# Redesigning a minibinder for an enamine/imine deaminase

A protein surface that mixes strand backbone, hydrocarbon and charge poses several chemical problems at once. Backbone groups need hydrogen-bond partners, nonpolar side chains need cover, and charges resist burial unless something compensates for the water they lose. The site studied here, on an enamine/imine deaminase from Actinomycetes, presented all three to a 63-residue minibinder.

Target sequence: MEGQPPTPAGPTLREQTLQTLANVKAILEEGGATWDDVMMIRVYLTDVDHFAEMNTLYNAYFEEHLTAAPPARTTVYVGLPQGLLVEIDALAVLDA

Starting binder: MTRLERAEALWDEARRVLRERGYDDPHGAQARAKDGSVVVAYASADADPENIPVIDLPLPDPD

Here is the predicted structure of the unmutated complex.
């Protein structure tokens, strides 16, 4: 992978949040689900100071991507591997 | 057990299985019920959605 735009620390919280959401979306789709099937989301952050920006990005993302009621969300604070600022997991329930 | 309760059980079981396989904080993974009723997606910015572990897990019978 070639370099990022000139920034001091690599991907920003904004870039990581949006990329993580895109990755979760792709993984859901591989399993046959869409964002509208998602009932619950967990957001994992490394720094409490990241919450406000993450929350703004999250809300804007789902304003554009949902047609159903938004899922329940829990935010927790954890350590993440090397350079990662955010992780997201999503629980989708499909009709039988 | 309700559909949501079954889904939450899968969610918790998926994290346990990922840890057993050496994923503490997975870069990306999918877990799903074998009957197709639940899908769980995990990711960080480093995930490669086209090349992630996929875990099929049992779920309690919906009856």

All structures and binding outcomes below were computed, not measured.

In the starting model, the binder's second strand paired with the target backbone at Ile88, Ala90 and Ala92. Its first helix lay across the target's sheet, while its first strand and a later loop met a target helix. Each candidate was made from, and compared with, the parent sequence, meaning the best design so far.

## 1. Trp11Met

The Trp11Met variant's predicted affinity probably stayed level with that of the parent sequence. In the binder's first helix, tryptophan had covered target Met40, Ile41, Arg42 and Leu91 and hydrogen-bonded to Asp89. Methionine gave up that bond and Ile41 but reached target Ala90. Other binder residues settled against target Leu91, perhaps compensating. The mutation was not kept.

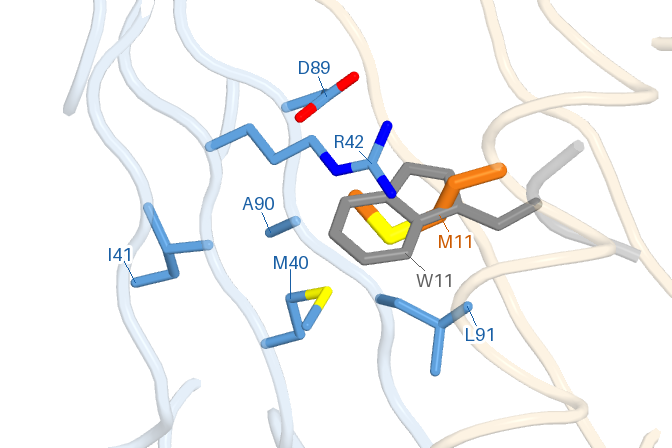
Trp11Met, with the old side chain gray, the new one orange, and target residues including Met40, Arg42, Asp89 and Leu91 blue. In every panel, a dashed line is a polar contact in that particular model; some don't hold up in repeat predictions, and the text doesn't count them.

## 2. Glu8Gln

For Glu8Gln, the binding prediction was essentially unchanged, and the parent stood. Both acid and amide rested on target Met40 from the first helix, suggesting that this contact did not need a charge.

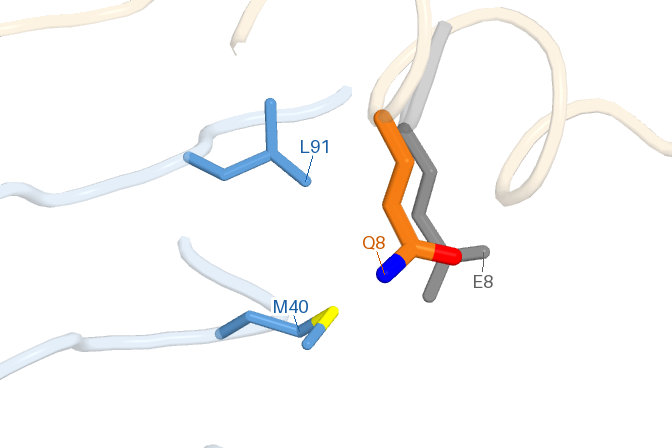
Glu8Gln beside target Met40 and Leu91.

## 3. Pro49Val

Versus the parent sequence, Pro49Val was predicted to bind about equally well. The loop proline had touched target Asn23 and Ala26, and valine added Ile27. The extra nonpolar contact brought no evident benefit, so proline stayed.

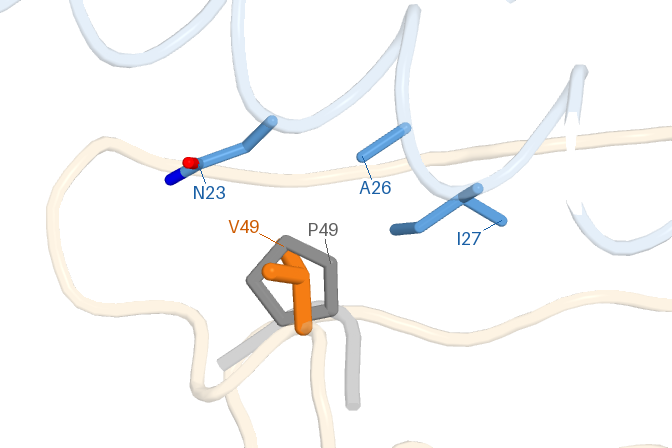
Pro49Val with target Asn23, Ala26 and Ile27.

## 4. Gln30Ile+Ser37Ile+Ala45Pro

Benchmarked against the parent sequence, Gln30Ile+Ser37Ile+Ala45Pro ranked lower for predicted binding and was dropped. Isoleucine in the first strand could not reproduce glutamine's hydrogen bond to the backbone of target Ile27. In the binder's loops, Ile37 lost the backbone pairing with target Leu94, and Pro45, which lacks an amide hydrogen, lost the bond to target Thr20. Any of these losses could have contributed.

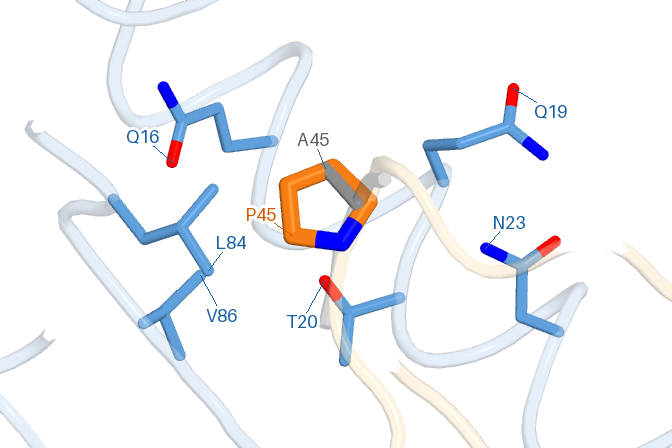
Ala45Pro among target Gln16, Gln19, Thr20, Asn23 and Leu84.

## 5. Pro26Lys

Pro26Lys was expected to leave the binder about as able to bind as before, and was not retained. The loop proline had only grazed target Glu87, and lysine found no lasting partner, consistent with a charge left in solvent.

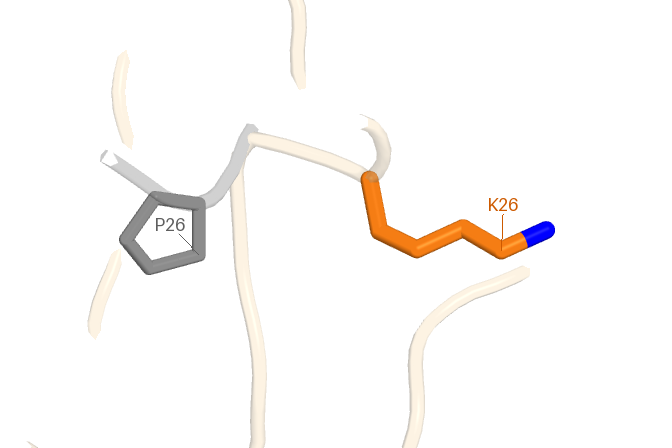
Pro26Lys, with the old binder overlaid on the new pose and no target residue near enough to draw.

## 6. Ala7Gly+Trp11Met+Gln30Leu

Had Ala7Gly+Trp11Met+Gln30Leu been adopted, the target would have been held about equally tightly, according to the prediction. In the binder helix, Gly7 nearly lost touch with target Leu91, and Met11 lacked the hydrogen bond to target Asp89. Binder Leu30 exchanged a hydrogen bond for broader packing over target Ile27, Glu30 and Gly31. Gains and losses may have cancelled, and the starting design remained the parent.

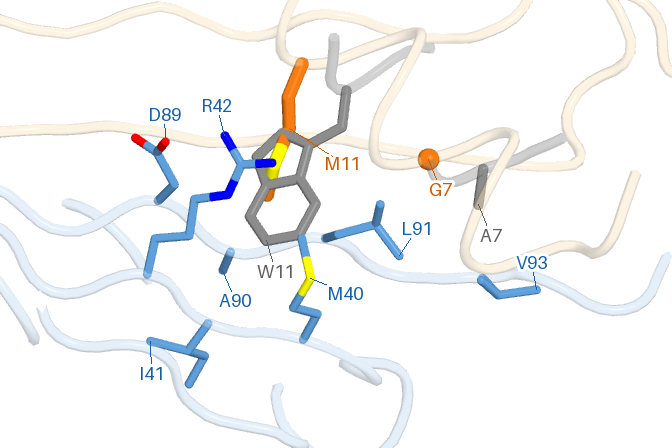
Trp11Met and Ala7Gly near target Met40, Arg42, Asp89 and Leu91.

## 7. Gln30Leu+Ala45Glu+Asp46Ala

The predicted affinity of Gln30Leu+Ala45Glu+Asp46Ala rose far above that of the parent sequence. Binder Leu30 again spread over target Ile27, Glu30 and Gly31. In the loop, Glu45 preserved alanine's backbone bonds to target Thr20 and Asn23 and its packing against Gln16 and Gln19. It also reached target Leu84, which the shortened binder residue 46 largely released.

Elsewhere, binder Glu8 formed a salt bridge with target Arg42, while binder Trp11 withdrew from target Met40 and Arg42. Better coverage of the target helix plausibly helped, but no single mutation could be credited. All three were carried forward.

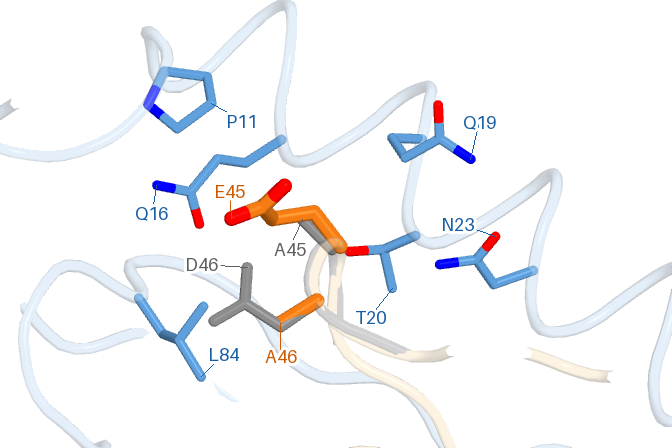
Ala45Glu and Asp46Ala with target Gln16, Gln19, Thr20, Asn23 and Leu84.

## 8. Arg15Met+Val38Leu+Ala47Gly

For Arg15Met+Val38Leu+Ala47Gly, the prediction was greatly weakened binding, and the candidate was discarded. Binder helix residue 15 lost its marginal contact with target Tyr44, while Leu38 in the second strand gained target Val93. Loop residue Gly47 kept a backbone bond to target Asn23 but no longer packed against it. Contacts elsewhere with target Met39, Leu91 and Ala33 also lapsed, and glycine's flexibility may have added to the cost.

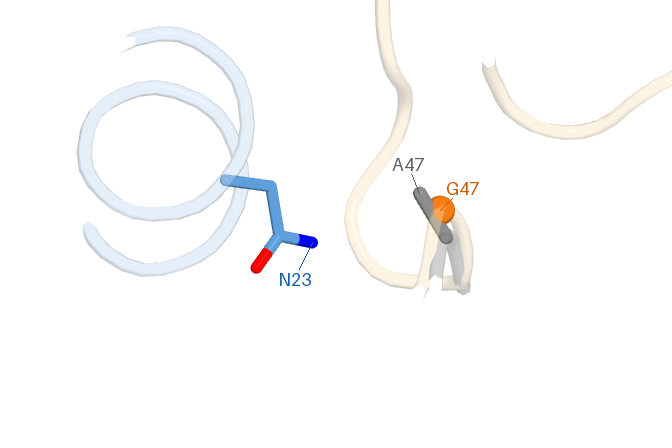
Ala47Gly beside target Asn23.

## 9. Leu30Ile+Tyr42Val+Ala43Ser

Versus the parent sequence, Leu30Ile+Tyr42Val+Ala43Ser was predicted to bind far worse and was rejected. Binder Ile30 retained only target Glu30. In the second strand, Val42 lost tyrosine's hydrogen bond to target Glu87, and Ser43 lost both the packing against target Asn23 and Val24 and the backbone pairing with Ile88. A hydroxyl may have been poorly suited to the space that alanine's methyl had filled, although its effect was not isolated.

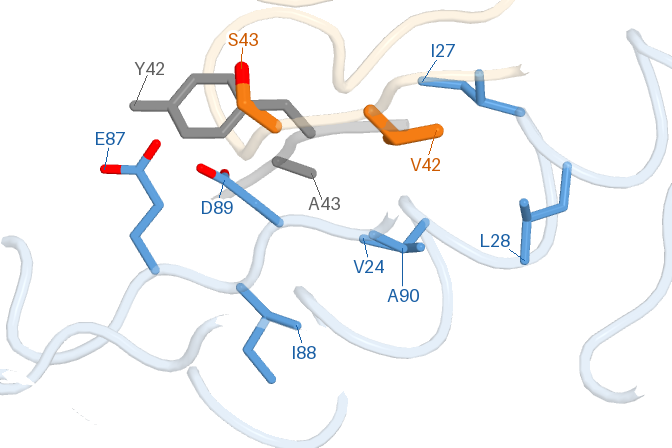
Ala43Ser and Tyr42Val near target Val24, Glu87, Ile88 and Asp89.

## 10. Pro26Ser

Set against the parent sequence, Pro26Ser ranked lower for computed binding, so proline remained. Neither loop residue held a steady contact with the target, leaving no direct explanation. Releasing proline's constraint may have shifted the binder, since its Glu8 lost the salt bridge to target Arg42, but lysine had been tolerated here in the earlier parent.

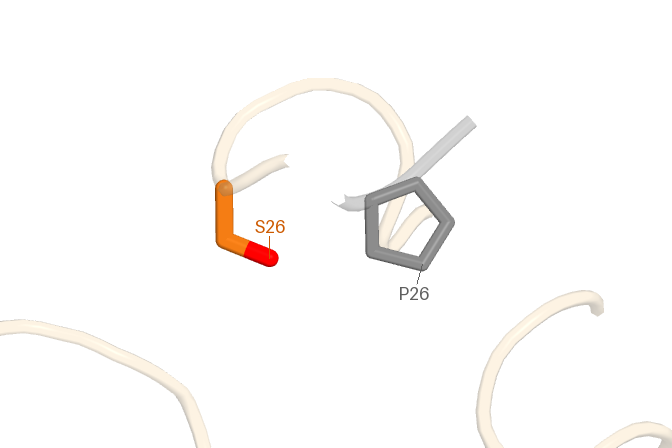
Pro26Ser, with the old binder superimposed on the new pose and no target residue within drawing range.

## 11. Arg3Leu

Arg3Leu was predicted to leave the binder better able to bind, and the variant became the parent sequence. Near the start of the first helix, both residues lay against target Val93. Leucine probably suited that nonpolar neighbor by offering hydrocarbon without a strongly hydrated charge. No new contact appeared, and the helix even lost contacts with target Met39 and Leu91.

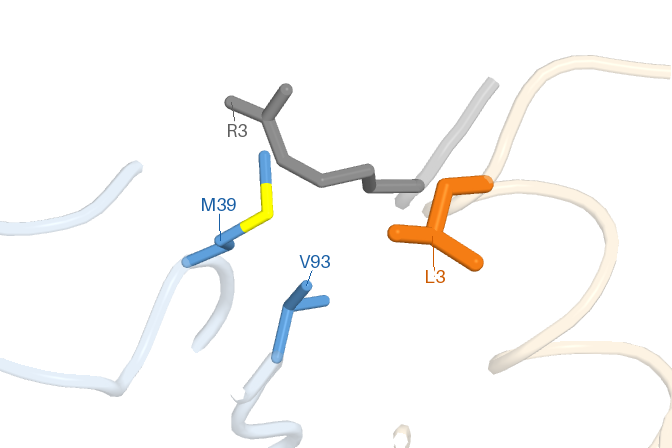
Arg3Leu with target Met39 and Val93.

## 12. Asp35Leu+Tyr42His+Glu45Leu

With Asp35Leu+Tyr42His+Glu45Leu, the target was expected to be held far more weakly, and the parent was retained. Binder Leu35 left a hydrophobic loop side chain without a steady target partner. Binder His42 hydrogen-bonded to target Asp89 instead of Glu87, while binder Leu45 kept glutamate's contacts and added target Pro11. The contacts did not readily explain so large a decline, though removing two negative charges may have mattered.

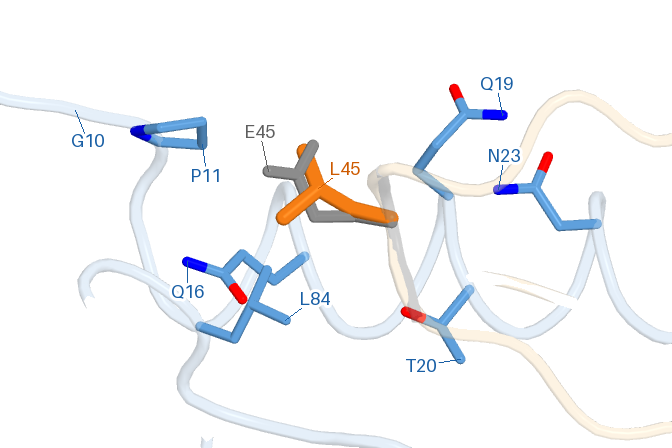
Glu45Leu among target Pro11, Gln16, Gln19, Thr20, Asn23 and Leu84.

## 13. Leu3Lys

The Leu3Lys variant's modelled affinity probably sank below that of the parent sequence, and leucine stayed. Lysine still met target Val93 and added a salt bridge to Asp95. Exposed ion pairs often yield little because water already solvates both charges. Leucine had now outranked both lysine and arginine, supporting a nonpolar preference here.

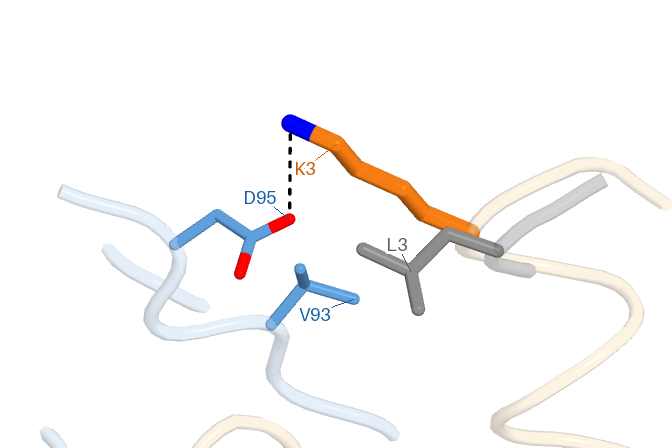
Leu3Lys beside target Val93 and Asp95.

## 14. Trp11Met+Pro26Ser+Tyr42Phe

For Trp11Met+Pro26Ser+Tyr42Phe, predicted binding was about unchanged, and nothing was carried forward. Binder Met11 and Phe42 gave up hydrogen bonds to target Asp89 and Glu87, respectively. Methionine, however, added packing against target Met40, Arg42 and Leu91, and binder Ser26 reached target Pro81. The new packing may have offset the lost polar bonds.

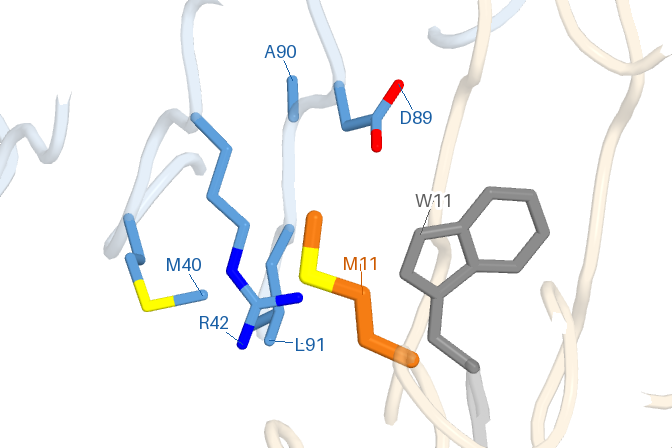
Trp11Met with target Met40, Arg42, Asp89, Ala90 and Leu91.

## 15. Trp11Met

Versus the parent sequence, Trp11Met alone was predicted to bind far worse and was set aside. Methionine touched only target Asp89, without tryptophan's hydrogen bond. In each candidate that had tolerated it, methionine had also covered target Met40, Arg42 and Leu91. Losing the bond thus seemed affordable only when the surrounding sequence allowed that wider packing.

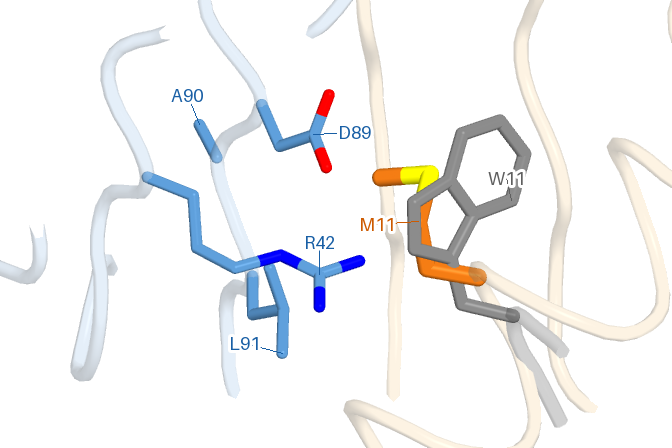
Trp11Met near target Arg42, Asp89, Ala90 and Leu91.

## 16. His27Glu+Ala29Arg+Ile52Gln

Benchmarked against the parent sequence, His27Glu+Ala29Arg+Ile52Gln ranked far lower for predicted binding and was dropped. Binder loop residue Glu27 brought a like charge close to target Glu87. Binder Gln52 placed a polar amide against target Ile27, which Arg29 in the first strand only brushed, as alanine had. Repulsion and poorer hydrophobic matching were plausible causes, as was the loss of binder Trp11's hydrogen bond.

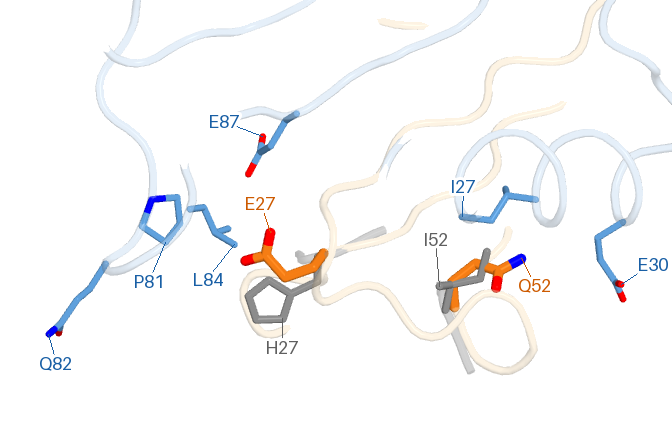
Ile52Gln and His27Glu with target Ile27, Glu30, Pro81, Leu84 and Glu87.

## 17. Asp25Arg+Ser37Lys+Glu45Pro

The loop mutations Asp25Arg+Ser37Lys+Glu45Pro were expected to leave the binder less able to bind, and were not kept. Binder Arg25 stayed on target Pro81 and gained a salt bridge to Glu87, while binder Lys37 preserved the pairing with target Leu94. Binder Pro45 reached target Val86 but forfeited the backbone bond to Thr20. Both candidates with this proline lost that bond and ranked lower, implicating it without isolating it.

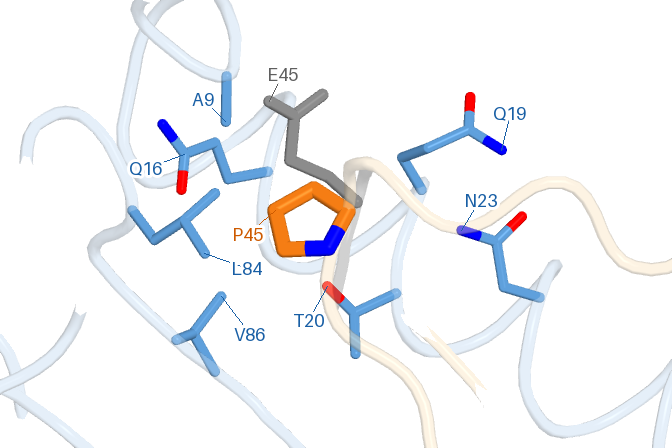
Glu45Pro among target Gln16, Gln19, Thr20, Asn23, Leu84 and Val86.

## 18. Glu8Gln

Had Glu8Gln been adopted, the predicted grip on the target would have been about the same. Either side chain now lay against target Leu91, so the charge again appeared dispensable. The parent was left unchanged.

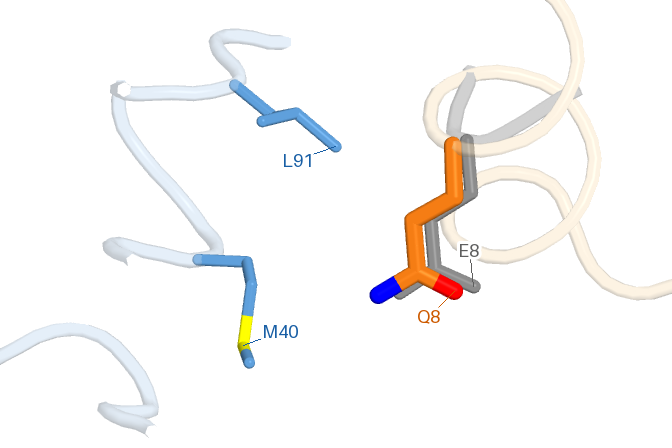
Glu8Gln with target Met40 and Leu91.

## What the predictions favored

The best design was Arg3Leu+Gln30Leu+Ala45Glu+Asp46Ala, assembled through candidates 7 and 11. It ranked far above the start for predicted binding, and its interface was modelled with confidence.

Final binder: MTLLERAEALWDEARRVLRERGYDDPHGALARAKDGSVVVAYASEAADPENIPVIDLPLPDPD

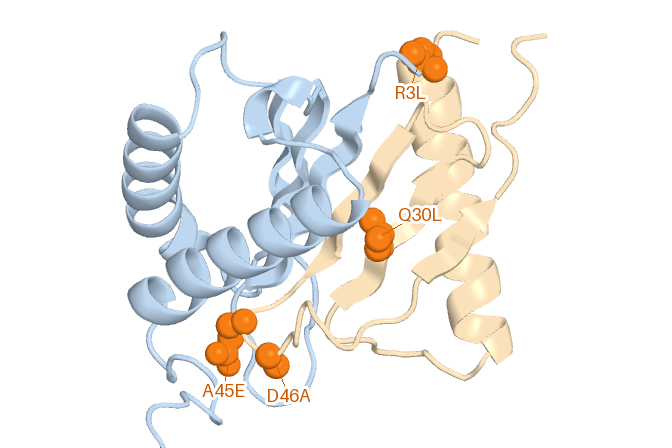
The final complex, with the target pale blue, the binder pale orange and side chains that differ from the start as orange spheres.

The modelled interface rested on backbone pairing of binder Ser37, Val39, Ala41 and Ala43 with target Leu94, Ala92, Ala90 and Ile88, with the compact nonpolar side chains of the last three facing the target helix. Around this core, the predictions favored binder Leu3 against target Val93, and designs with binder Leu30 and Ile52 over target Ile27. They also favored a loop with Glu45, whose backbone bonded to target Thr20 and Asn23, followed by alanines.

Tryptophan was the safer residue at binder position 11, where it donated a hydrogen bond to target Asp89. Binder position 42 was served by tyrosine, or by phenylalanine in one combination, and position 8 accepted acid or amide.

The predictions disfavored a positive charge at binder position 3 and, as a lone change, serine at 26. Less certainly, because the mutations came in groups, they argued against proline at binder position 45, isoleucine at 30, valine at 42, serine at 43, glycine at 47, a polar residue at 52 and an acid beside target Glu87.